Designing an antibody Fv against a Schistocerca roadkill-like protein

The target is the roadkill-like protein of Schistocerca, possibly a single domain of it.

Target sequence: MSPAKTICMSECKDLGSLLDADFGMVTLVSGNTRLVVHKAVLEARSPVFAAMLQDMLEDGSDQLSIPDVEGPVLQRLVGYMYTLRLSQLQGLGPQLLAVADRYGVVGLRALCEQLLDVENEDD

Starting Fv: VH: QVQLVQSGAEVKKPGSSVKVSCKASGGSFNKYIIHWVRQAPGQGLEWIGRIAVLKDATNYNQKFKGRATITADKSTSTAYMELSSLRSEDTAVYYCARYLSGSNSILGYWGQGTLVTVSS VL: QIQLTQSPSSLSASVGDRVTITCSASSSVTAVYWYQQKPGKAPKAWIYYARILLSGVPSRFSGSGSGTDYTLTISSLQPEDFATYYCQQRSNGLLTFGGGTKVEIK

Co-folded model of the target and the binder:
Amino acid sequence: MSPAKTICMSECKDLGSLLDADFGMVTLVSGNTRLVVHKAVLEARSPVFAAMLQDMLEDGSDQLSIPDVEGPVLQRLVGYMYTLRLSQLQGLGPQLLAVADRYGVVGLRALCEQLLDVENEDD
Amino acid sequence: QVQLVQSGAEVKKPGSSVKVSCKASGGSFNKYIIHWVRQAPGQGLEWIGRIAVLKDATNYNQKFKGRATITADKSTSTAYMELSSLRSEDTAVYYCARYLSGSNSILGYWGQGTLVTVSS
Amino acid sequence: QIQLTQSPSSLSASVGDRVTITCSASSSVTAVYWYQQKPGKAPKAWIYYARILLSGVPSRFSGSGSGTDYTLTISSLQPEDFATYYCQQRSNGLLTFGGGTKVEIK
Repeated sequence: MSPAKTICMSECKDLGSLLDADFGMVTLVSGNTRLVVHKAVLEARSPVFAAMLQDMLEDGSDQLSIPDVEGPVLQRLVGYMYTLRLSQLQGLGPQLLAVADRYGVVGLRALCEQLLDVENEDD
Repeated sequence: QVQLVQSGAEVKKPGSSVKVSCKASGGSFNKYIIHWVRQAPGQGLEWIGRIAVLKDATNYNQKFKGRATITADKSTSTAYMELSSLRSEDTAVYYCARYLSGSNSILGYWGQGTLVTVSS
Repeated sequence: QIQLTQSPSSLSASVGDRVTITCSASSSVTAVYWYQQKPGKAPKAWIYYARILLSGVPSRFSGSGSGTDYTLTISSLQPEDFATYYCQQRSNGLLTFGGGTKVEIK
């Protein structure tokens, strides 16, 4: 584990599976925001994204439009799915909490709640 | 914005065929997957089939295989559903529909519906 | 071929009531999708991937479930919620609809 202080309480699935998996990529689109991500990461972290990817593959698409998630929130969500870290909310706490629940991203909801409690105490 | 406009109501005799049209506007028709869904009076929704326009690829509900033919005309941005050997139980409102943008899973855009009445 | 069974087929409720509609699949599905339909109108997409409310859907609606068992809940029924609700699934490019649940004024 890197000394970068990664804490994973409930989402300790590493991404070593990428060594054996198809390196397929997908583009997440929200307005002007485009994030190219590994399908395996989405499948590992979110059952909702896993379902969307299955439908996308059946239809031959290579993009997922995520219109319910604004770009800055999407960037933070994807960052968490890769690193399992979230150190600051930067004012996006309520939106990120809702998105974490909506997309079933294990552990992110709890981290958002912890960080919202800390920010409210400081402010 | 995206609209799906269907052809008008039809009255048909048993044993005949009907061909319902669905004209798409406001988007990239070639990228659409057009679904056909019907609803008999007072009844639920019944999926007939779909066409992926770009690849001209169709899938049908097994109940309608052999009777339903779904096609698309890229030059007019129009999808068609033809149902043959009509029976009285084919009386229904016929809808075309396509996925909500970016979802590939839920039908977010629906035509106004076409009533097809099959009677003697 | 996967079948979806909705329950109840109809219900009567008063404004303010909590309403729960179920959708049971004959075998496990990845998610269901919900539609609202009012008389004489085409269905409207309502909830996708079991629990994501579409734009304009009031927050009193919620969806839940996984595998074979899914629910749509209205926490406090409003006059505009009287409609028929359908669940739907997709598998291998094929769609199946539930039989519908009609929600009526008591």

Numbering is sequential along each chain. Binder residues carry VH or VL, and all others belong to the target. Every verdict on binding here comes from a prediction, and the structures too are computed rather than measured.

The site includes a helix bearing nonpolar Val48, Ala51 and Met52, then Gln54 and acidic Asp55, Glu58 and Asp59. A strand and loop run from Gln63 to Asp68, and another helix supplies Asp101, Arg102 and Tyr103. Each step changes the best design so far, called the incumbent.

Q: Does VH N104P, in CDR-H3, retain, exceed or fall short of the starting design's binding?

A: It is predicted to fall short. VH Asn104 grazes Asp55, Met56 and Asp59, and proline merely grazes Met52 and Asp55. VL Arg90 even gains a hydrogen bond to the Asp55 backbone, so the contacts do not explain the loss. Proline may constrain the loop unfavorably.

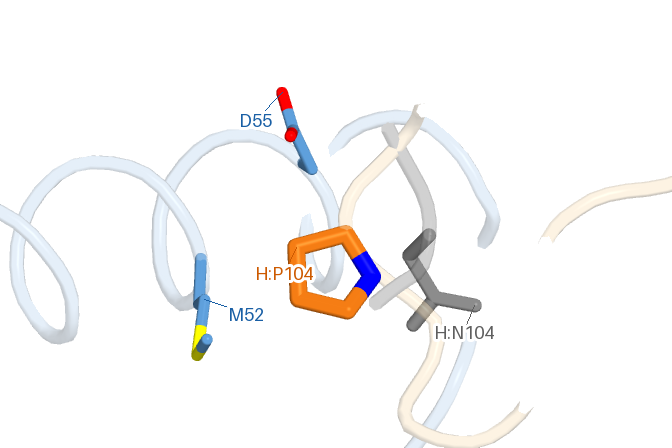
VH N104P near Met52 and Asp55, with the old binder laid onto the new pose, the old side chain gray, the new one orange and target residues blue. The close-ups each come from a single predicted structure, whose polar contacts are dashed; the discussion ignores those that don't recur across predictions.

Q: If VH I33H, in CDR-H1, were the only difference, would binding remain the same?

A: No, predicted binding decreases. VH Ile33 rests against Asp59. Histidine keeps that contact and adds hydrogen bonds to the Asp59 side chain and backbone. Perhaps these fail to repay the cost of stripping water from a polar ring.

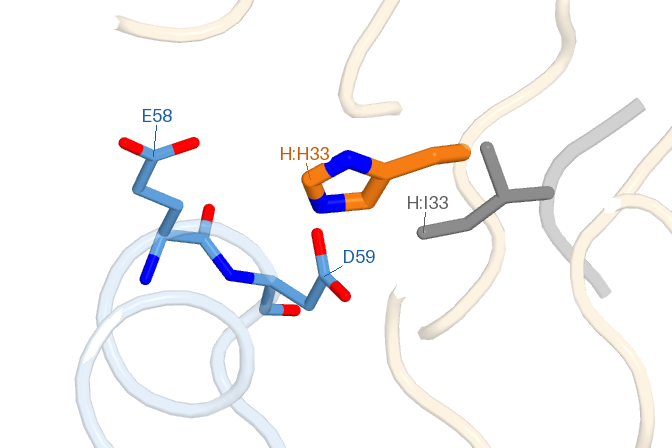
VH I33H beside Glu58 and Asp59.

Q: Tighter or looser binding after VL R51Y, in CDR-L2?

A: Looser, by prediction. VL Arg51 lightly touches Asp101 and Arg102, while tyrosine only brushes Arg102. Losing a positive charge near Asp101 is a plausible cause.

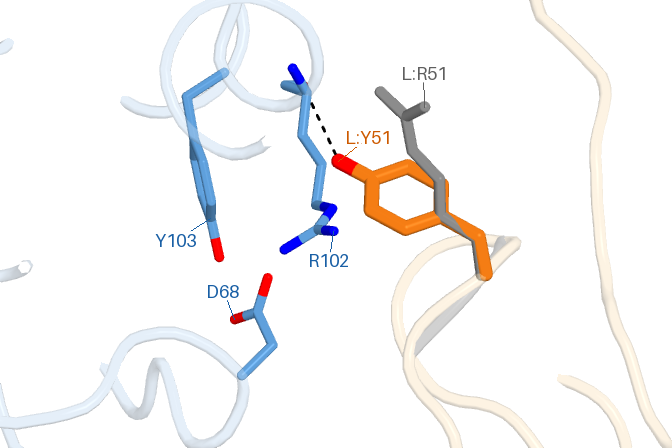
VL R51Y with Asp68, Arg102 and Tyr103, the old binder overlaid on the new pose.

Q: Does the VL T30R variant, changed in CDR-L1, hold the target more tightly?

A: Seemingly yes: modelled binding improves, and this becomes the incumbent. VL Thr30 hardly reaches Ala51 and Gln54. Arginine lies against both and forms salt bridges with Asp55 and Glu58. Its long stem and charged tip appear well matched to this helix.

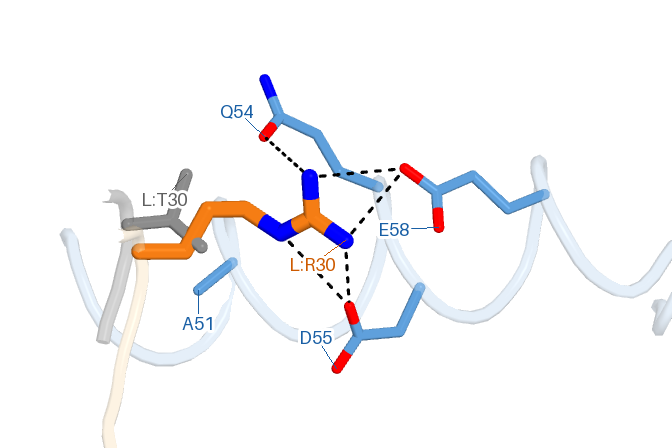
VL T30R with Ala51, Gln54, Asp55 and Glu58.

Q: Would ordering VH S103N + VL R51E, in CDR-H3 and CDR-L2, give me a better binder?

A: No, a worse one is predicted. VH Ser103 skims Ser65, and asparagine adds only a faint touch on Met52. VL Arg51 now hydrogen-bonds to the Asp101 backbone, whereas glutamate finds no lasting partner. Charge reversal near an acidic residue may hurt, but the two changes are not separated.

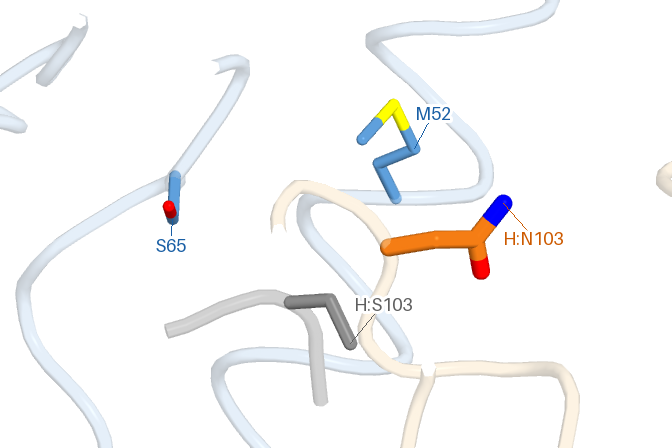
VH S103N near Met52 and Ser65.

Q: May I ask whether VH I33P, in CDR-H1, is bad news for binding?

A: Yes, the prediction is bad news. VH Ile33 leans on Asp59, while proline makes no consistent target contact, probably because its compact ring lacks the reach.

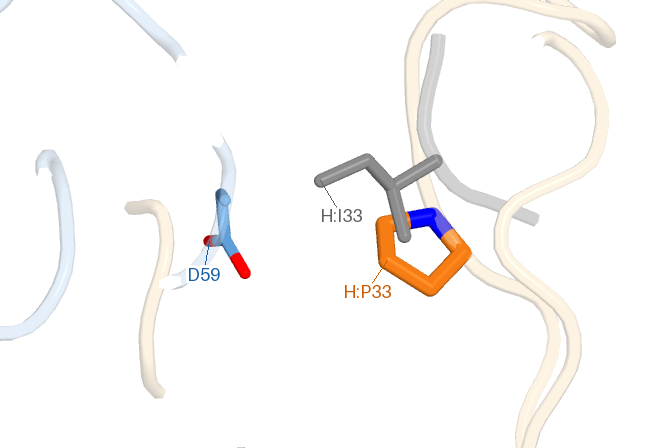
VH I33P near Asp59.

Q: Does the framework change VL Y48F retain, exceed or fall short of the incumbent's binding?

A: Its computed binding falls short. VL Tyr48 has glancing contacts with Met52, Pro67, Asp68 and Tyr103. Phenylalanine settles against Met52 alone. The hydroxyl may suit this partly polar neighborhood, though the contacts give no clear explanation.

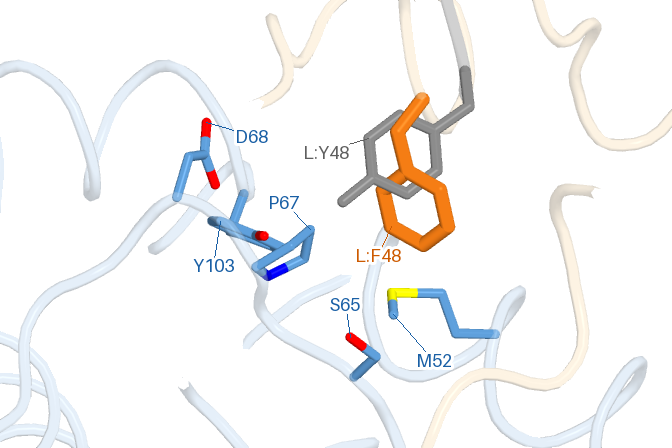
VL Y48F among Met52, Pro67, Asp68 and Tyr103.

Q: If VH S101D+N104Y, both in CDR-H3, were the only difference, would binding stay the same?

A: No, it is predicted to increase, and both changes join VL T30R in the incumbent. VH Asn104 makes only fleeting contacts, but tyrosine nestles against Met52, Ile66, Pro67 and Asp68, and hydrogen-bonds to the Asp68 side chain and backbone. A ring with a polar tip seems to suit this mixed patch. VH Asp101 loses the backbone hydrogen bond that serine made with Ser65, while VH Ser103 gains one, and VL Ile52 picks up Val48. The contacts point toward tyrosine, but neither change is tested alone.

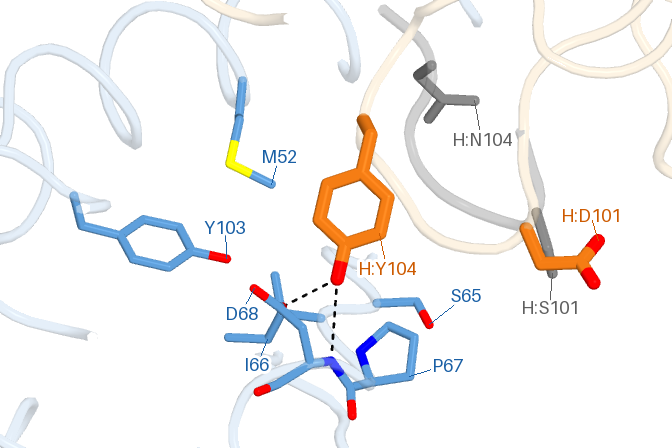
VH S101D+N104Y with Met52, Ser65, Ile66, Pro67 and Asp68, the old binder overlaid on the new pose.

Q: Tighter or looser after VH S105H + VL Y48M, in CDR-H3 and the framework?

A: Looser, as modelled. VH Ser105 touches and hydrogen-bonds to Asp55. Histidine keeps the touch but bonds to Asp59 instead. Methionine gives up the light contacts of VL Tyr48 with Asp68 and Arg102. Hydrogen bonds from VH Arg50 to the Glu58 backbone and from VH Tyr104 to the Asp68 backbone also disappear. Either change could be responsible.

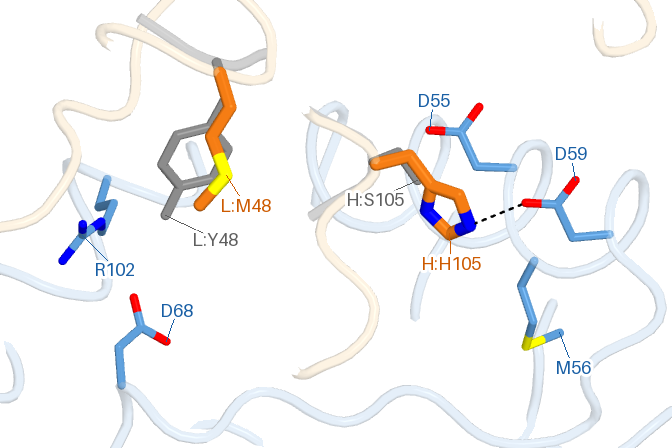
VH S105H + VL Y48M with Asp55, Asp59, Asp68 and Arg102.

Q: Does VH S105Y + VL R90T, in CDR-H3 and CDR-L3, grip the target more tightly?

A: Seemingly not; its predicted grip loosens. VH Tyr105 spreads over Asp55, Met56 and Asp59 but lacks serine's hydrogen bond to Asp55. VL Arg90 forms salt bridges with Asp55, Glu58 and Asp59, whereas threonine scarcely reaches Glu58. Added packing probably cannot replace that charge pairing, although the changes are tested only together.

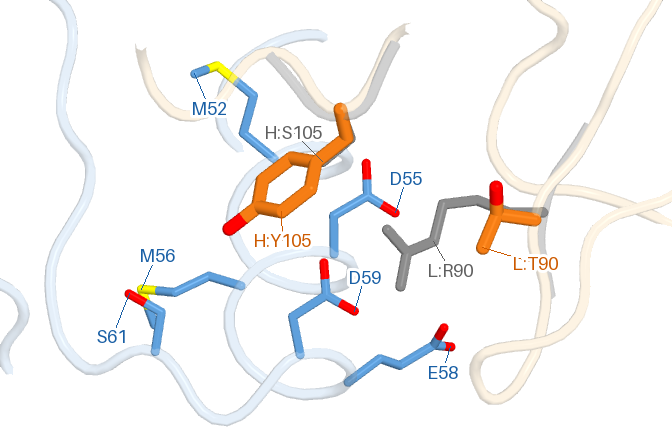
VH S105Y + VL R90T with Asp55, Met56, Glu58 and Asp59.

Q: Would ordering VH A57I+G102S, in CDR-H2 and CDR-H3, give me a better binder?

A: No, a far worse one is expected. VH position 57 has no stable target contact before or after. VH Gly102 brushes Ser65 and Pro67, and serine only Ser65. Nearby, VH Tyr104 loses its packing with Met52 and Ile66 and its bond to the Asp68 backbone. Glycine may permit a loop shape that seats the tyrosine, but an effect of VH A57I cannot be excluded.

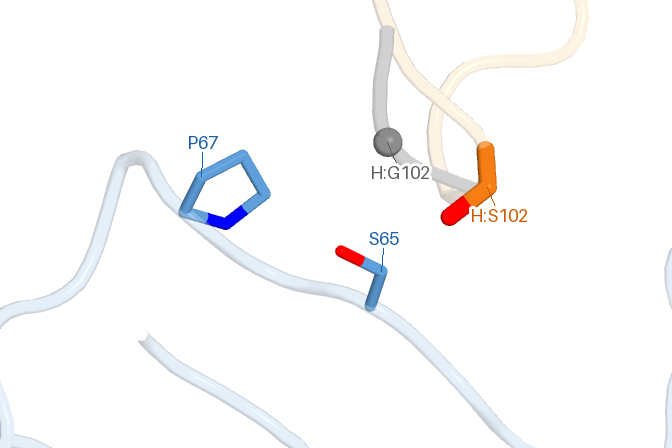
VH G102S near Ser65 and Pro67.

Q: If you don't mind my asking, is VH Y104P, in CDR-H3, bad news?

A: Yes, predicted binding drops. Proline sits against Met52 and Asp55, abandoning Ile66, Pro67 and Asp68. VH Ser103 also loses its contact with Leu64 and its backbone pairing with Ser65. This supports a role for tyrosine, though proline may do its own harm to the loop.

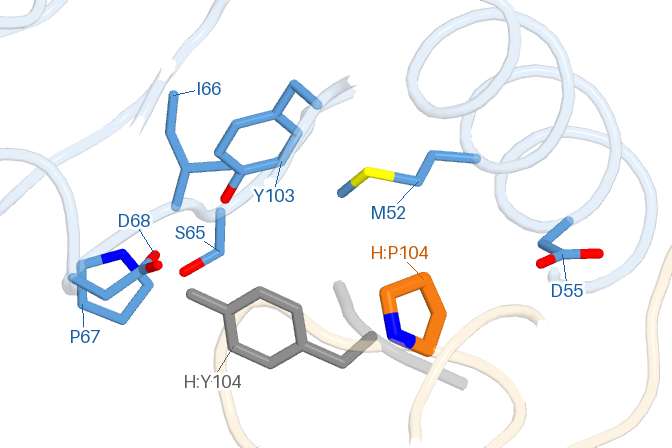
VH Y104P with Met52, Asp55, Ile66, Pro67 and Asp68.

Q: On the present incumbent, does VH I33P retain, exceed or fall short of its binding?

A: It falls far short in the prediction. Isoleucine's packing against Asp59 dwindles to a graze. VH Arg50 loses its bond to the Glu58 backbone, and VH Ser103 loses its Leu64 contact and Ser65 backbone pairing. New contacts, from VH Lys55 to Gly60 and from VH Tyr104 to Asp55 and Met56, suggest that neighboring loops shift.

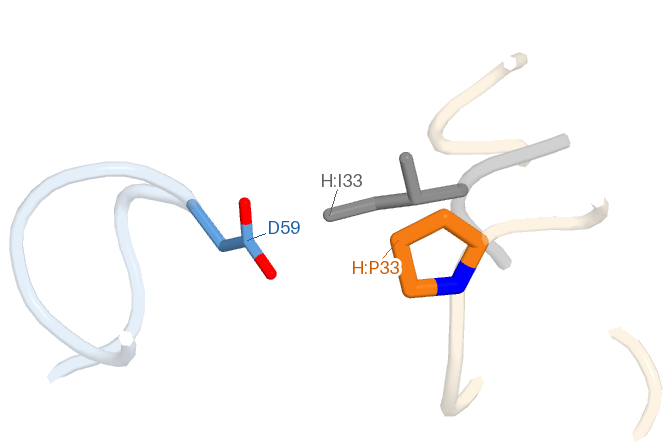
VH I33P beside Asp59.

Q: If VL R30Y, in CDR-L1, were the only difference, would binding hold steady?

A: No, computed binding decreases sharply. Tyrosine still covers Ala51 and Gln54 but cannot form the salt bridges to Asp55 and Glu58. VH Tyr104 also loses part of its hold on Asp68. Packing without charge appears insufficient here.

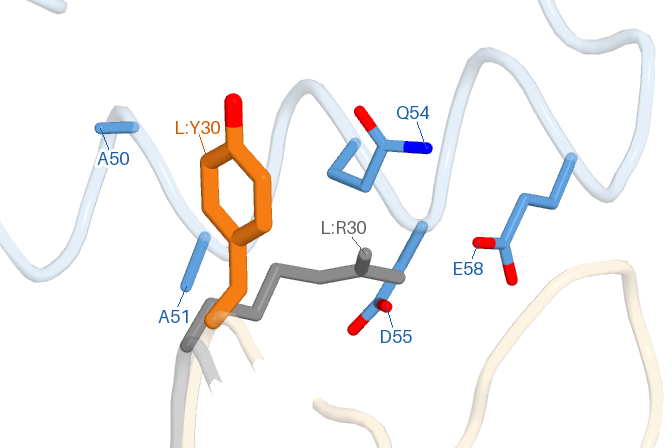
VL R30Y with Ala51, Gln54, Asp55 and Glu58.

Q: Tighter or looser after VL R30G, at the same position?

A: Much looser, by prediction. Glycine loses both the packing and the salt bridges, leaving a faint touch on Ala51. VH Ser103 loses its grip on Leu64 and Ser65, and fresh contacts by VH Tyr104 and VL Ile52 apparently do not compensate.

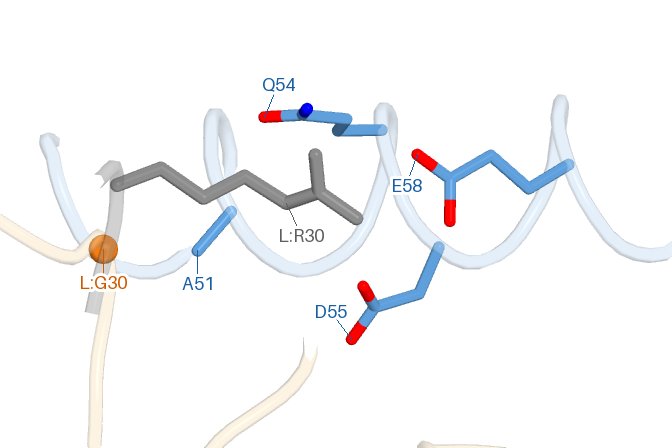
VL R30G with Ala51, Gln54, Asp55 and Glu58.

The best design carries VL T30R and VH S101D+N104Y. It is predicted to bind far better than the start, with moderate confidence in the modelled interface.

Final Fv: VH: QVQLVQSGAEVKKPGSSVKVSCKASGGSFNKYIIHWVRQAPGQGLEWIGRIAVLKDATNYNQKFKGRATITADKSTSTAYMELSSLRSEDTAVYYCARYLDGSYSILGYWGQGTLVTVSS VL: QIQLTQSPSSLSASVGDRVTITCSASSSVRAVYWYQQKPGKAPKAWIYYARILLSGVPSRFSGSGSGTDYTLTISSLQPEDFATYYCQQRSNGLLTFGGGTKVEIK

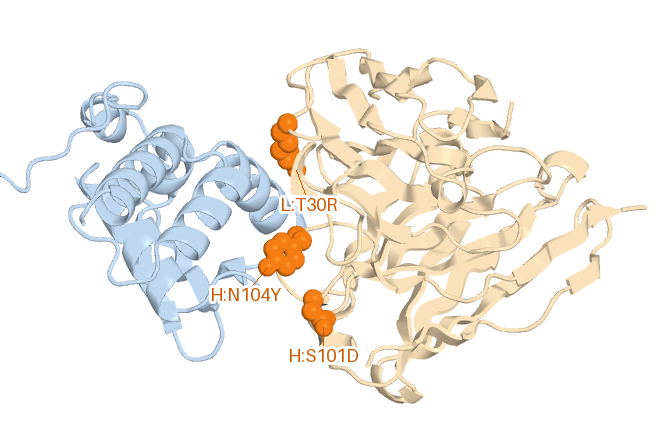
The whole final complex, with the target pale blue, the binder pale orange and side chains that differ from the start as orange spheres.

The predictions favor positive charge facing the acidic helix: VL Arg30 at Asp55 and Glu58, VL Arg90 at those and Asp59, and VH Arg50 at Asp59. The hydroxyl-bearing VL Tyr33, VL Tyr49 and VH Ser105 hydrogen-bond to Asp55, while the backbones of VL Asn92 and VL Gly93 meet Glu58. Packing comes from VL Tyr49 over Val48, Ala51 and Met52, from VL Ile52 on Val48 and Arg102, and from VH Ile33 on Asp59.

Beside that helix, they favor an aromatic hydrogen-bond donor at VH 104, reaching from Met52 to Asp68, with VH Ser103 paired to the Ser65 backbone and VL Arg51 kept near Asp101. They disfavor proline at VH 33 or VH 104, histidine at VH 33, phenylalanine at VL 48, and the replacements tried for the VL arginines. Extra contacts alone do not guarantee better predicted binding, especially when a change disturbs the seating of CDR-H3.